How do you grip a protein surface where acids and bases sit side by side, with greasy side chains close by? That is the problem posed by this site on a Trm112 family protein from Nitrospirota. Much of it is loop, and a binder must repay its polar groups for any water it displaces.

The target sequence: MAERTEAKRPVNIDKELLAILCCPDTKQDVSLADEALIAKLNEAVTRGQLKNRANKPVTESLDGGLIRGDRKILYPIREDIPVMLIEEGIPLEGMI

The starting binder, a nanobody: EVQLVESGGGLVQAGGSLRLSCVASGITLGNGDQAWYRQPPGNERDWVATIGRGDINYADSVKGRFTVSRDNAKNTLYLQMNSLEPEDTATYYCWDLLNDIWGQGTLVTVSS

Folding the sequences together gives this model.
Amino acid sequence: MAERTEAKRPVNIDKELLAILCCPDTKQDVSLADEALIAKLNEAVTRGQLKNRANKPVTESLDGGLIRGDRKILYPIREDIPVMLIEEGIPLEGMI
Amino acid sequence: EVQLVESGGGLVQAGGSLRLSCVASGITLGNGDQAWYRQPPGNERDWVATIGRGDINYADSVKGRFTVSRDNAKNTLYLQMNSLEPEDTATYYCWDLLNDIWGQGTLVTVSS
């Protein structure tokens, strides 16, 4: 059985799009999360310990994330597509 | 040992100014995101301001009056608070996102 060893590429989000995106719940601005945070969240994904606001396990690793101004919620980015749904938001306080 | 320690709180009259400090040990602040929160007496903790690697964000209630900054050489986060109002009375906490670590808080009391 062959294993793939493809390195993940940096998230590619149009800067003009990023400038107009906001939290769908609170309307706060969002920004790209640092790679260190994404790595830490993905460790929690691997352990089955990360849940979204719908209280469902996050089972797919994140390519990146858009983090809210207050840093309480992160919205996943998968294959360069931001998932801007309230229920898909990942609460950060106490989760990492 | 990761630790955040706030200081600079105190009693001040309305219209006055204070500068809060948050000194970090065991982590380097300039690598990540930090925020100030405040907890008014008998109330929940409210977000005040965030400083990240490339952005700064403020709650609407403090925009134009408060300024967050970071001195990476001193590994210290600051909150400059101007035009203070009695409603700013709270215990102020600094928070590091990546490590999910809070300081112990520093009390600010604004008298009218």

All structures and binding outcomes here are computed estimates, and none has been measured. Numbering runs sequentially along each chain, without an antibody scheme.

In the starting model, the nanobody uses all three binding loops, CDR1 to CDR3, plus framework residues Y37 and W47. Each mutant is made from, and compared with, the best design so far, called the parent sequence.

## Mutant 1: G52->D

Problem: G52, in CDR2, only grazes target R71. If we introduce G52->D, should we expect the binder to improve?

Solution: No, expect a steep decline, with no reliable bound structure. An acid near an arginine sounds attractive, but there may be no room for a side chain here.

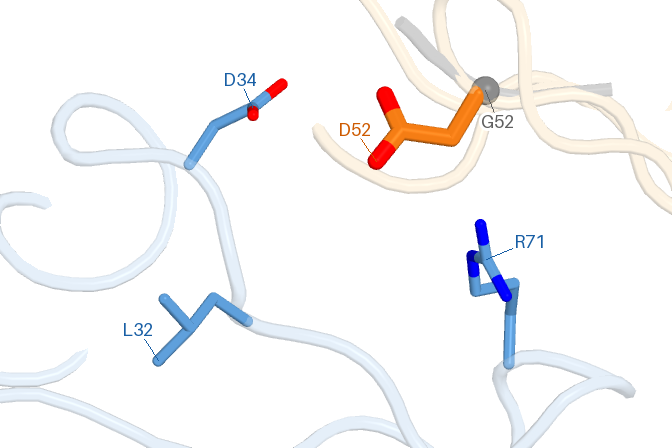
G52->D overlaid on the parent pose, with the old residue in gray, the new in orange, and target L32, D34 and R71 in blue. Throughout, dashed lines are the polar contacts of just the one model drawn; the discussion ignores those that don't recur across predictions.

## Mutant 2: G52->H, D55->F

Problem: G52 skims target R71, while D55, also in CDR2, forms a salt bridge with that arginine and a hydrogen bond with target S31. Could G52->H with D55->F give a tighter hold?

Solution: No, a much looser hold is predicted, and the pose is uncertain. Added bulk or the loss of D55's polar bonds could be responsible.

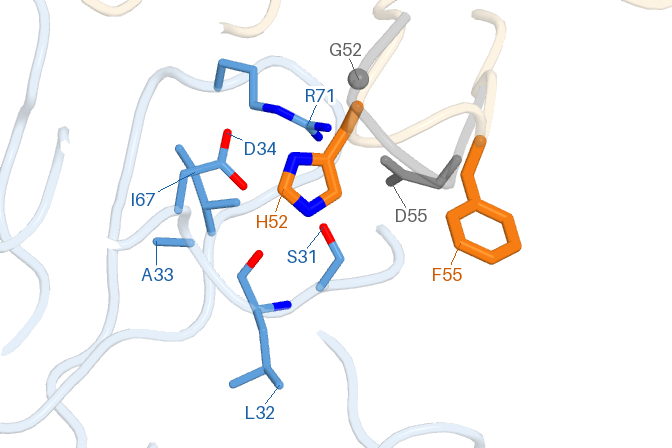
G52->H and D55->F on the parent pose, near target S31, D34 and R71.

## Mutant 3: T50->S, L98->S

Problem: T50, in CDR2, hydrogen-bonds to the target's G69 backbone and rests against R71. L98, in CDR3, lies on target helix residues A36, L37 and K40, its backbone bonding to K40. What is the expected affinity change for T50->S with L98->S?

Solution: An increase, making this the parent sequence. S50 keeps threonine's contacts, while S98 keeps only the backbone bond. Elsewhere, binder N57 gains a hydrogen bond to target R71, and L97 loses touch with that arginine. Smaller side chains may let the interface resettle, but neither change can be credited alone.

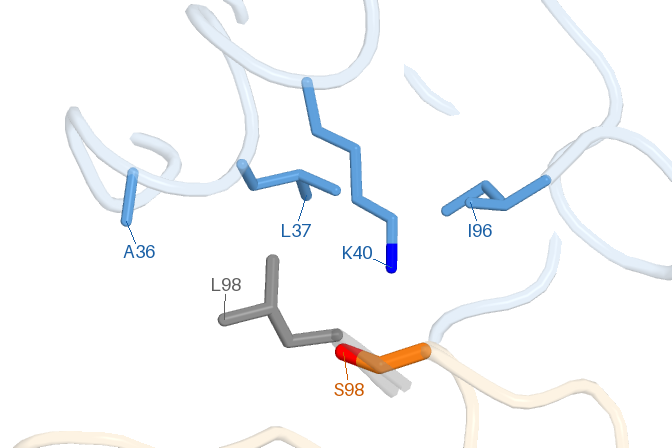
L98->S beside target A36, L37 and K40.

## Mutant 4: S50->Y, D55->Y

Problem: Binder S50 contacts target G69 and R71, and D55 bonds to target S31 and R71. With S50->Y and D55->Y, is binding tightened or loosened?

Solution: Greatly loosened, by the look of the prediction, which offers no convincing complex. Two rings may crowd target R71 while depriving it of a salt bridge.

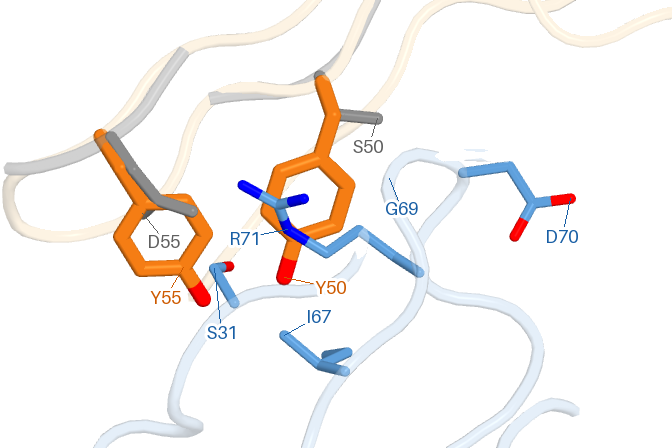
S50->Y and D55->Y on the parent pose, near target S31, G69 and R71.

## Mutant 5: S98->E, D100->S

Problem: In CDR3, S98 makes a backbone bond to target K40, while D100 touches the like-charged target E93 and bonds to the G94 backbone. Is binding lower or higher after S98->E and D100->S?

Solution: Far lower in the prediction, with no dependable pose. Losing D100's hydrogen bond may outweigh any relief from repulsion, or glutamate may suit the target helix poorly.

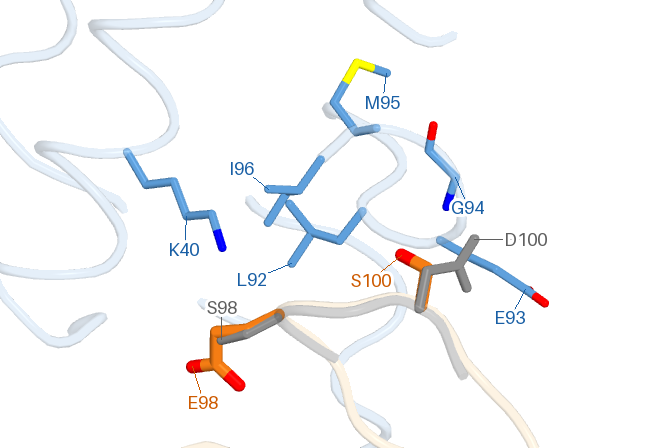
S98->E and D100->S on the parent pose, near target K40, E93 and G94.

## Mutant 6: G52->D

Problem: The parent sequence now carries S50 and S98, and G52 still brushes target R71. What's the predicted effect of G52->D in this setting?

Solution: Negative, and strongly so. Again the binder cannot be placed reliably, suggesting that the two serines do nothing to accommodate this aspartate.

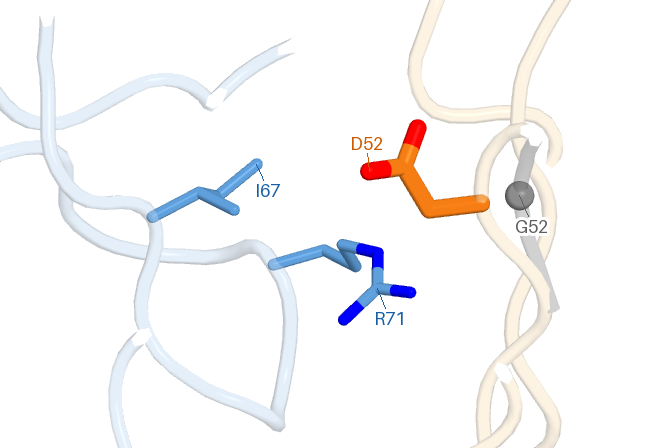
G52->D on the parent pose, near target I67 and R71.

## Mutant 7: Q34->R, S98->I

Problem: Binder Q34, in CDR1, has no lasting target contact, and S98 offers just its backbone bond to target K40. If we introduce Q34->R and S98->I, should we expect improvement?

Solution: Yes, improvement is expected, and both changes carry forward. I98 keeps the bond and restores packing against target A36, L37 and K40. Covering that patch plausibly helps, though R34, still without a steady partner, could contribute indirectly.

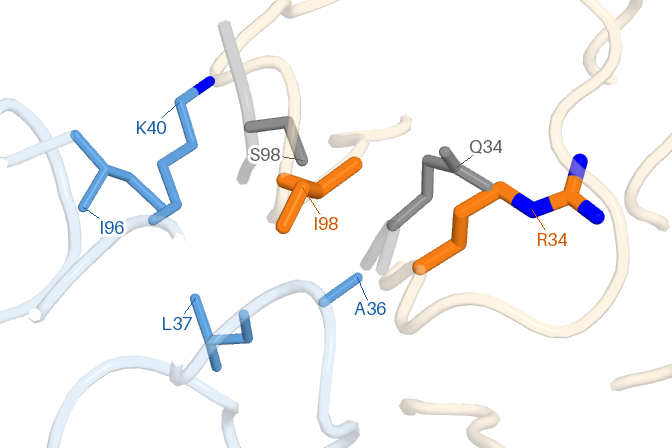
Q34->R and S98->I, with target A36, L37 and K40.

## Mutant 8: S50->Q

Problem: Binder S50 bonds to the target's G69 backbone and sits against R71. Could S50->Q tighten the hold?

Solution: No, the computed hold is far looser, without a trustworthy pose. Glutamine can hydrogen-bond too, but is probably too long for a space that accepts serine and threonine.

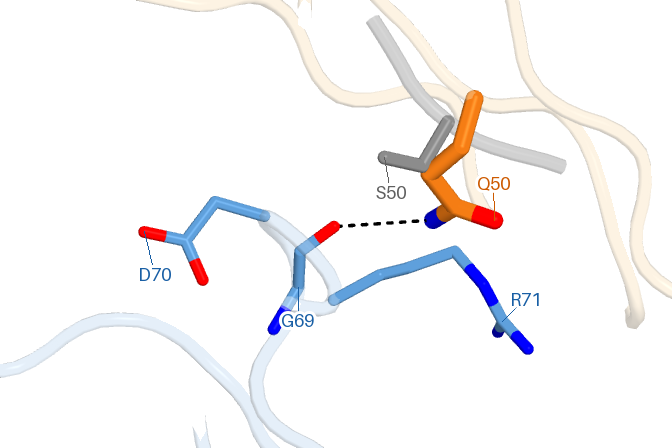
S50->Q beside target G69, D70 and R71.

## Mutant 9: N57->Y, N99->H

Problem: N57, in CDR2, touches target G69 and bonds to R71; N99, in CDR3, hardly reaches target K40. What affinity change is expected for N57->Y with N99->H?

Solution: A large decrease. H99 stays marginal, while Y57 meets target D29, G69 and R71 and bonds to S31. However, binder D55 loses its bonds to target S31 and R71, and S50 loses its packing. The tyrosine seems to displace better contacts than it makes, although H99 may share the blame.

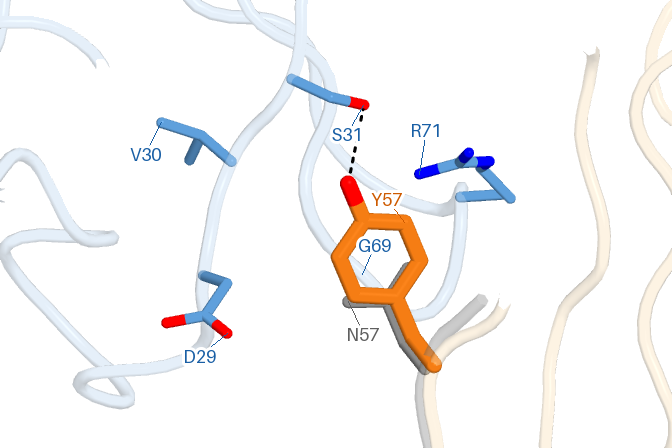
N57->Y among target D29, S31, G69 and R71.

## Mutant 10: D33->W, L97->D

Problem: D33, in CDR1, forms a salt bridge with target R71, close to the target's acidic D34. L97, in CDR3, leans on target L92. With D33->W and L97->D, is binding tightened or loosened?

Solution: Sharply loosened, the prediction suggests, and no clear pose emerges. The pair removes a salt bridge and puts a charge beside a leucine; either could be costly.

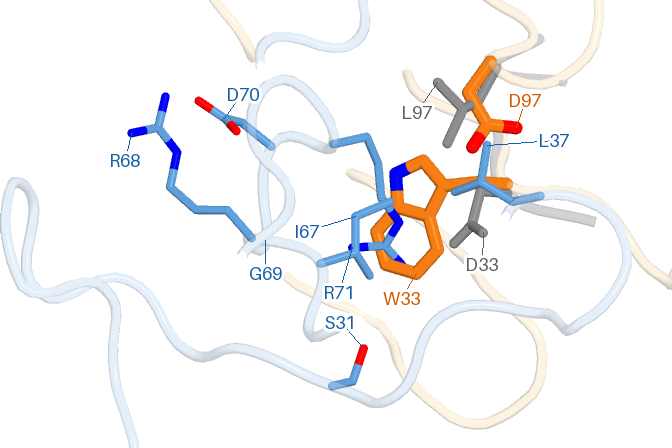
D33->W and L97->D on the parent pose, near target L37, I67 and R71.

## Mutant 11: R53->W, D55->E

Problem: R53, in CDR2, pairs with target D34, while D55 engages target S31 and R71. Is binding lower or higher after R53->W and D55->E?

Solution: Predicted binding is much lower, and the arrangement is unresolved. Tryptophan cannot replace arginine's salt bridge, and glutamate, though still acidic, may overshoot aspartate's partners.

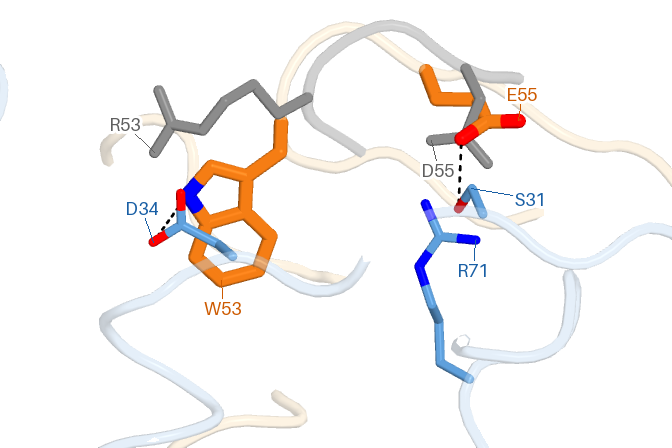
R53->W and D55->E beside target S31, D34 and R71.

## Mutant 12: N57->A

Problem: Binder N57 lies against target G69 and hydrogen-bonds to R71. What's the modelled effect of N57->A on binding?

Solution: Neutral, so the parent sequence keeps N57. Alanine still touches target G69 but gives up the hydrogen bond, which apparently adds little.

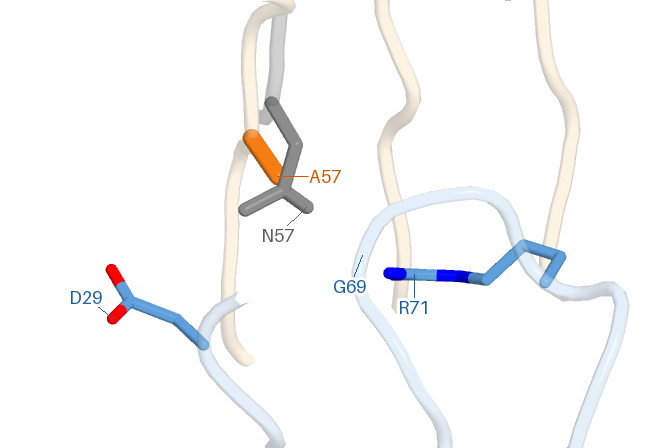
N57->A beside target D29, G69 and R71.

## Mutant 13: G52->N, W95->N

Problem: G52 makes glancing contact with target R71, and W95, in CDR3, presses against target R71 and E93. Should we expect improvement from G52->N with W95->N?

Solution: No, expect a large decline and no credible pose. Asparagine cannot match tryptophan's broad face, and may also crowd position 52.

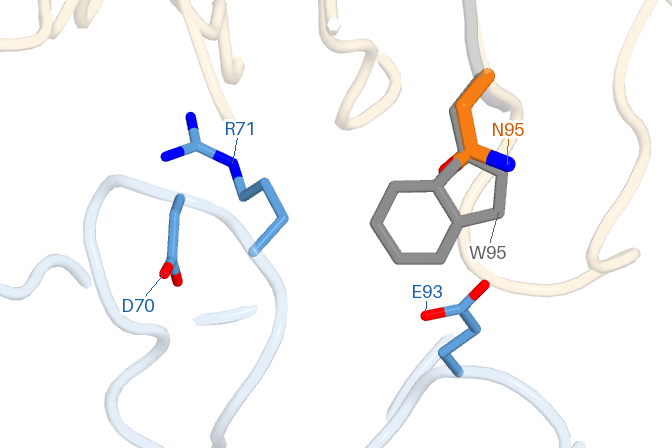
W95->N on the parent pose, near target D70, R71 and E93.

## Mutant 14: L97->V

Problem: Binder L97 rests on target L92. Could L97->V give a tighter hold?

Solution: Yes, a tighter hold is predicted, and V97 joins the parent sequence. It touches both target L92 and R71. Binder D33, W95 and D100 also gain contacts with target I67, L92 and E93, respectively. The shorter side chain probably lets its neighbors settle closer while staying hydrophobic.

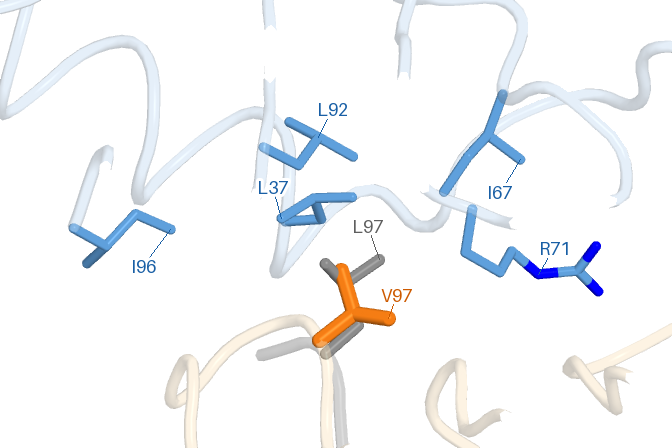
L97->V among target L37, I67, R71 and L92.

## Mutant 15: D33->N, N57->H

Problem: Binder D33 pairs with target R71, touches I67 and sits near the like-charged D34. Binder N57 contacts target G69 and R71. What is the expected affinity change for D33->N with N57->H?

Solution: A large decrease, with no well-defined complex. Neutralizing D33 may cost more in attraction than it saves in repulsion, though histidine's bulk could also hurt.

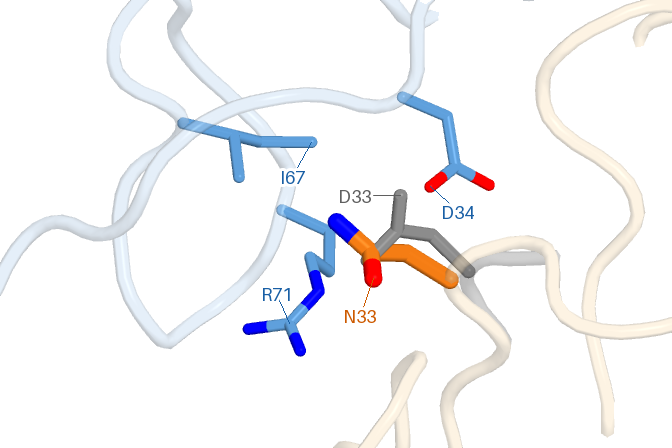
D33->N on the parent pose, near target D34, I67 and R71.

## Mutant 16: D33->L

Problem: Besides its salt bridge to target R71, D33 touches the target's hydrophobic I67. With D33->L, is binding tightened or loosened?

Solution: Much loosened, by the look of the model. The binder adopts a different pose, with L33 against target T59. This single change suggests that the salt bridge helps set the binder's orientation.

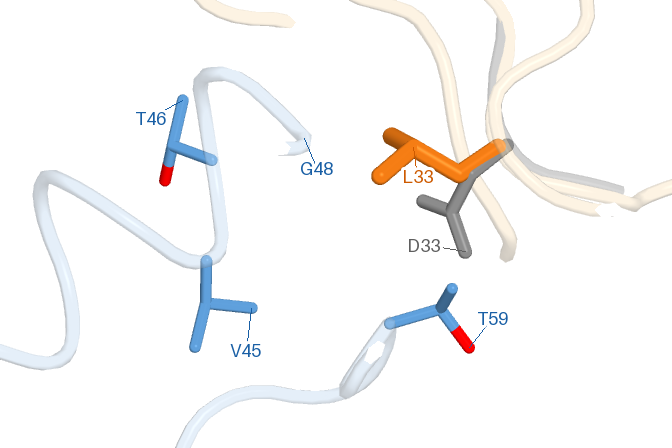
D33->L near target V45, T46 and T59, with the parent laid onto the mutant's pose.

## Mutant 17: D33->L, I98->T

Problem: D33 contacts target I67 and R71, and I98 covers target A36, L37 and K40. Is binding lower or higher after D33->L and I98->T?

Solution: Far lower, as computed. The pose again shifts, with L33 on target T59 and T98 just grazing it. D33->L does similar damage alone, so threonine's part is unclear.

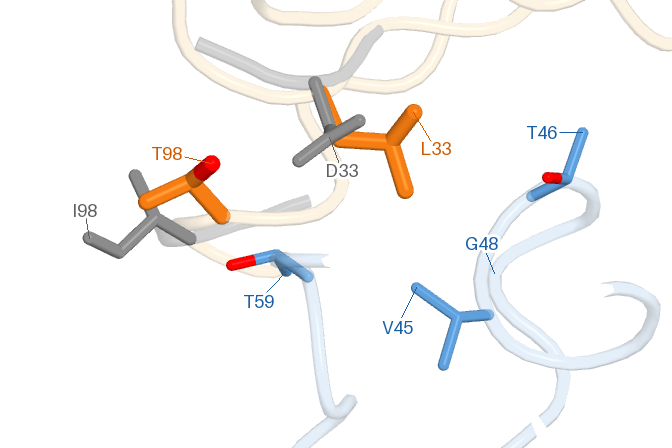
D33->L and I98->T near target V45, T46 and T59, with the parent laid onto the mutant's pose.

## Mutant 18: S50->R, R53->M

Problem: S50 contacts target G69 and R71, and R53 forms a salt bridge with target D34. What's the predicted effect of S50->R with R53->M?

Solution: Negative, by a wide margin, and the binder finds no settled position. A long cation beside target R71 likely brings crowding and repulsion, while methionine forfeits the salt bridge.

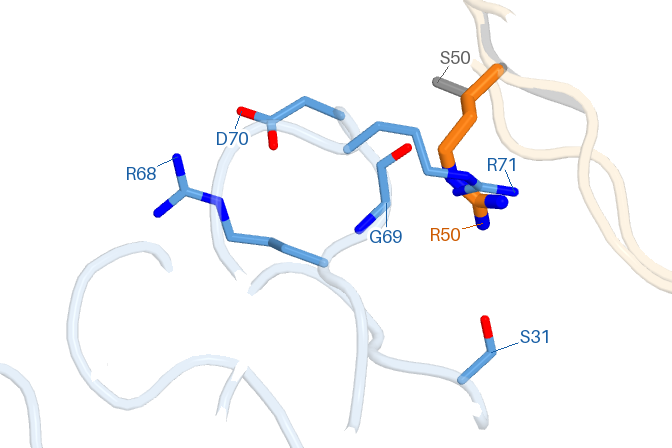
S50->R on the parent pose, near target G69, D70 and R71.

## Mutant 19: V97->E

Problem: Binder V97 nestles against target R71 and L92. If we introduce V97->E, should we expect the binder to improve?

Solution: No, expect a severe decline, with no reliable pose. Despite the nearby arginine, this spot seems to call for nonpolar packing, and burying a carboxylate is expensive.

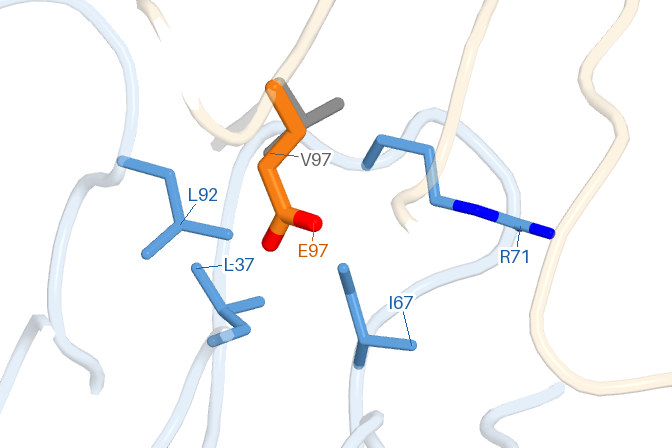
V97->E on the parent pose, near target L37, I67, R71 and L92.

## What this target wants

The best design is mutant 14, which carries Q34->R, T50->S, L97->V and L98->I relative to the start. Its predicted binding is far better, and its interface is modelled with confidence.

Its sequence: EVQLVESGGGLVQAGGSLRLSCVASGITLGNGDRAWYRQPPGNERDWVASIGRGDINYADSVKGRFTVSRDNAKNTLYLQMNSLEPEDTATYYCWDVINDIWGQGTLVTVSS

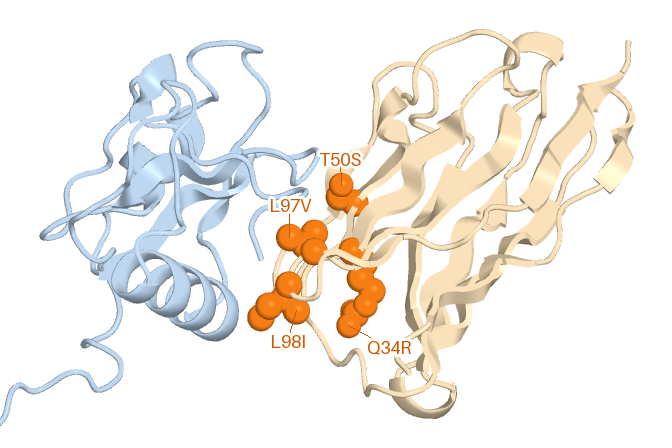
The final complex, with the target in pale blue, the binder in pale orange, and side chains that differ from the start as orange spheres.

The predictions favor a binder that surrounds target R71. Binder D33 and D55 supply salt bridges, while S50, W95 and V97 pack around it. The case for aspartate is clearest at 33, since D55 and W95 are only changed alongside other residues.

Around that center, binder R53 pairs with target D34, Y37 and W47 hold the target loop around D70, and D100 and W102 engage the target's E93 and G94 loop. In CDR3, the models favor a compact hydrophobic residue at 97. Isoleucine at 98 covers the target helix, although serine there also appears in an improved mutant.

The predictions also favor keeping CDR2 small where it meets the target: serine or threonine at 50, glycine at 52, and asparagine or alanine at 57. They argue against adding bulk at those positions, giving up existing salt bridges, or placing an acid at 52 or 97 simply because the target's arginine is close.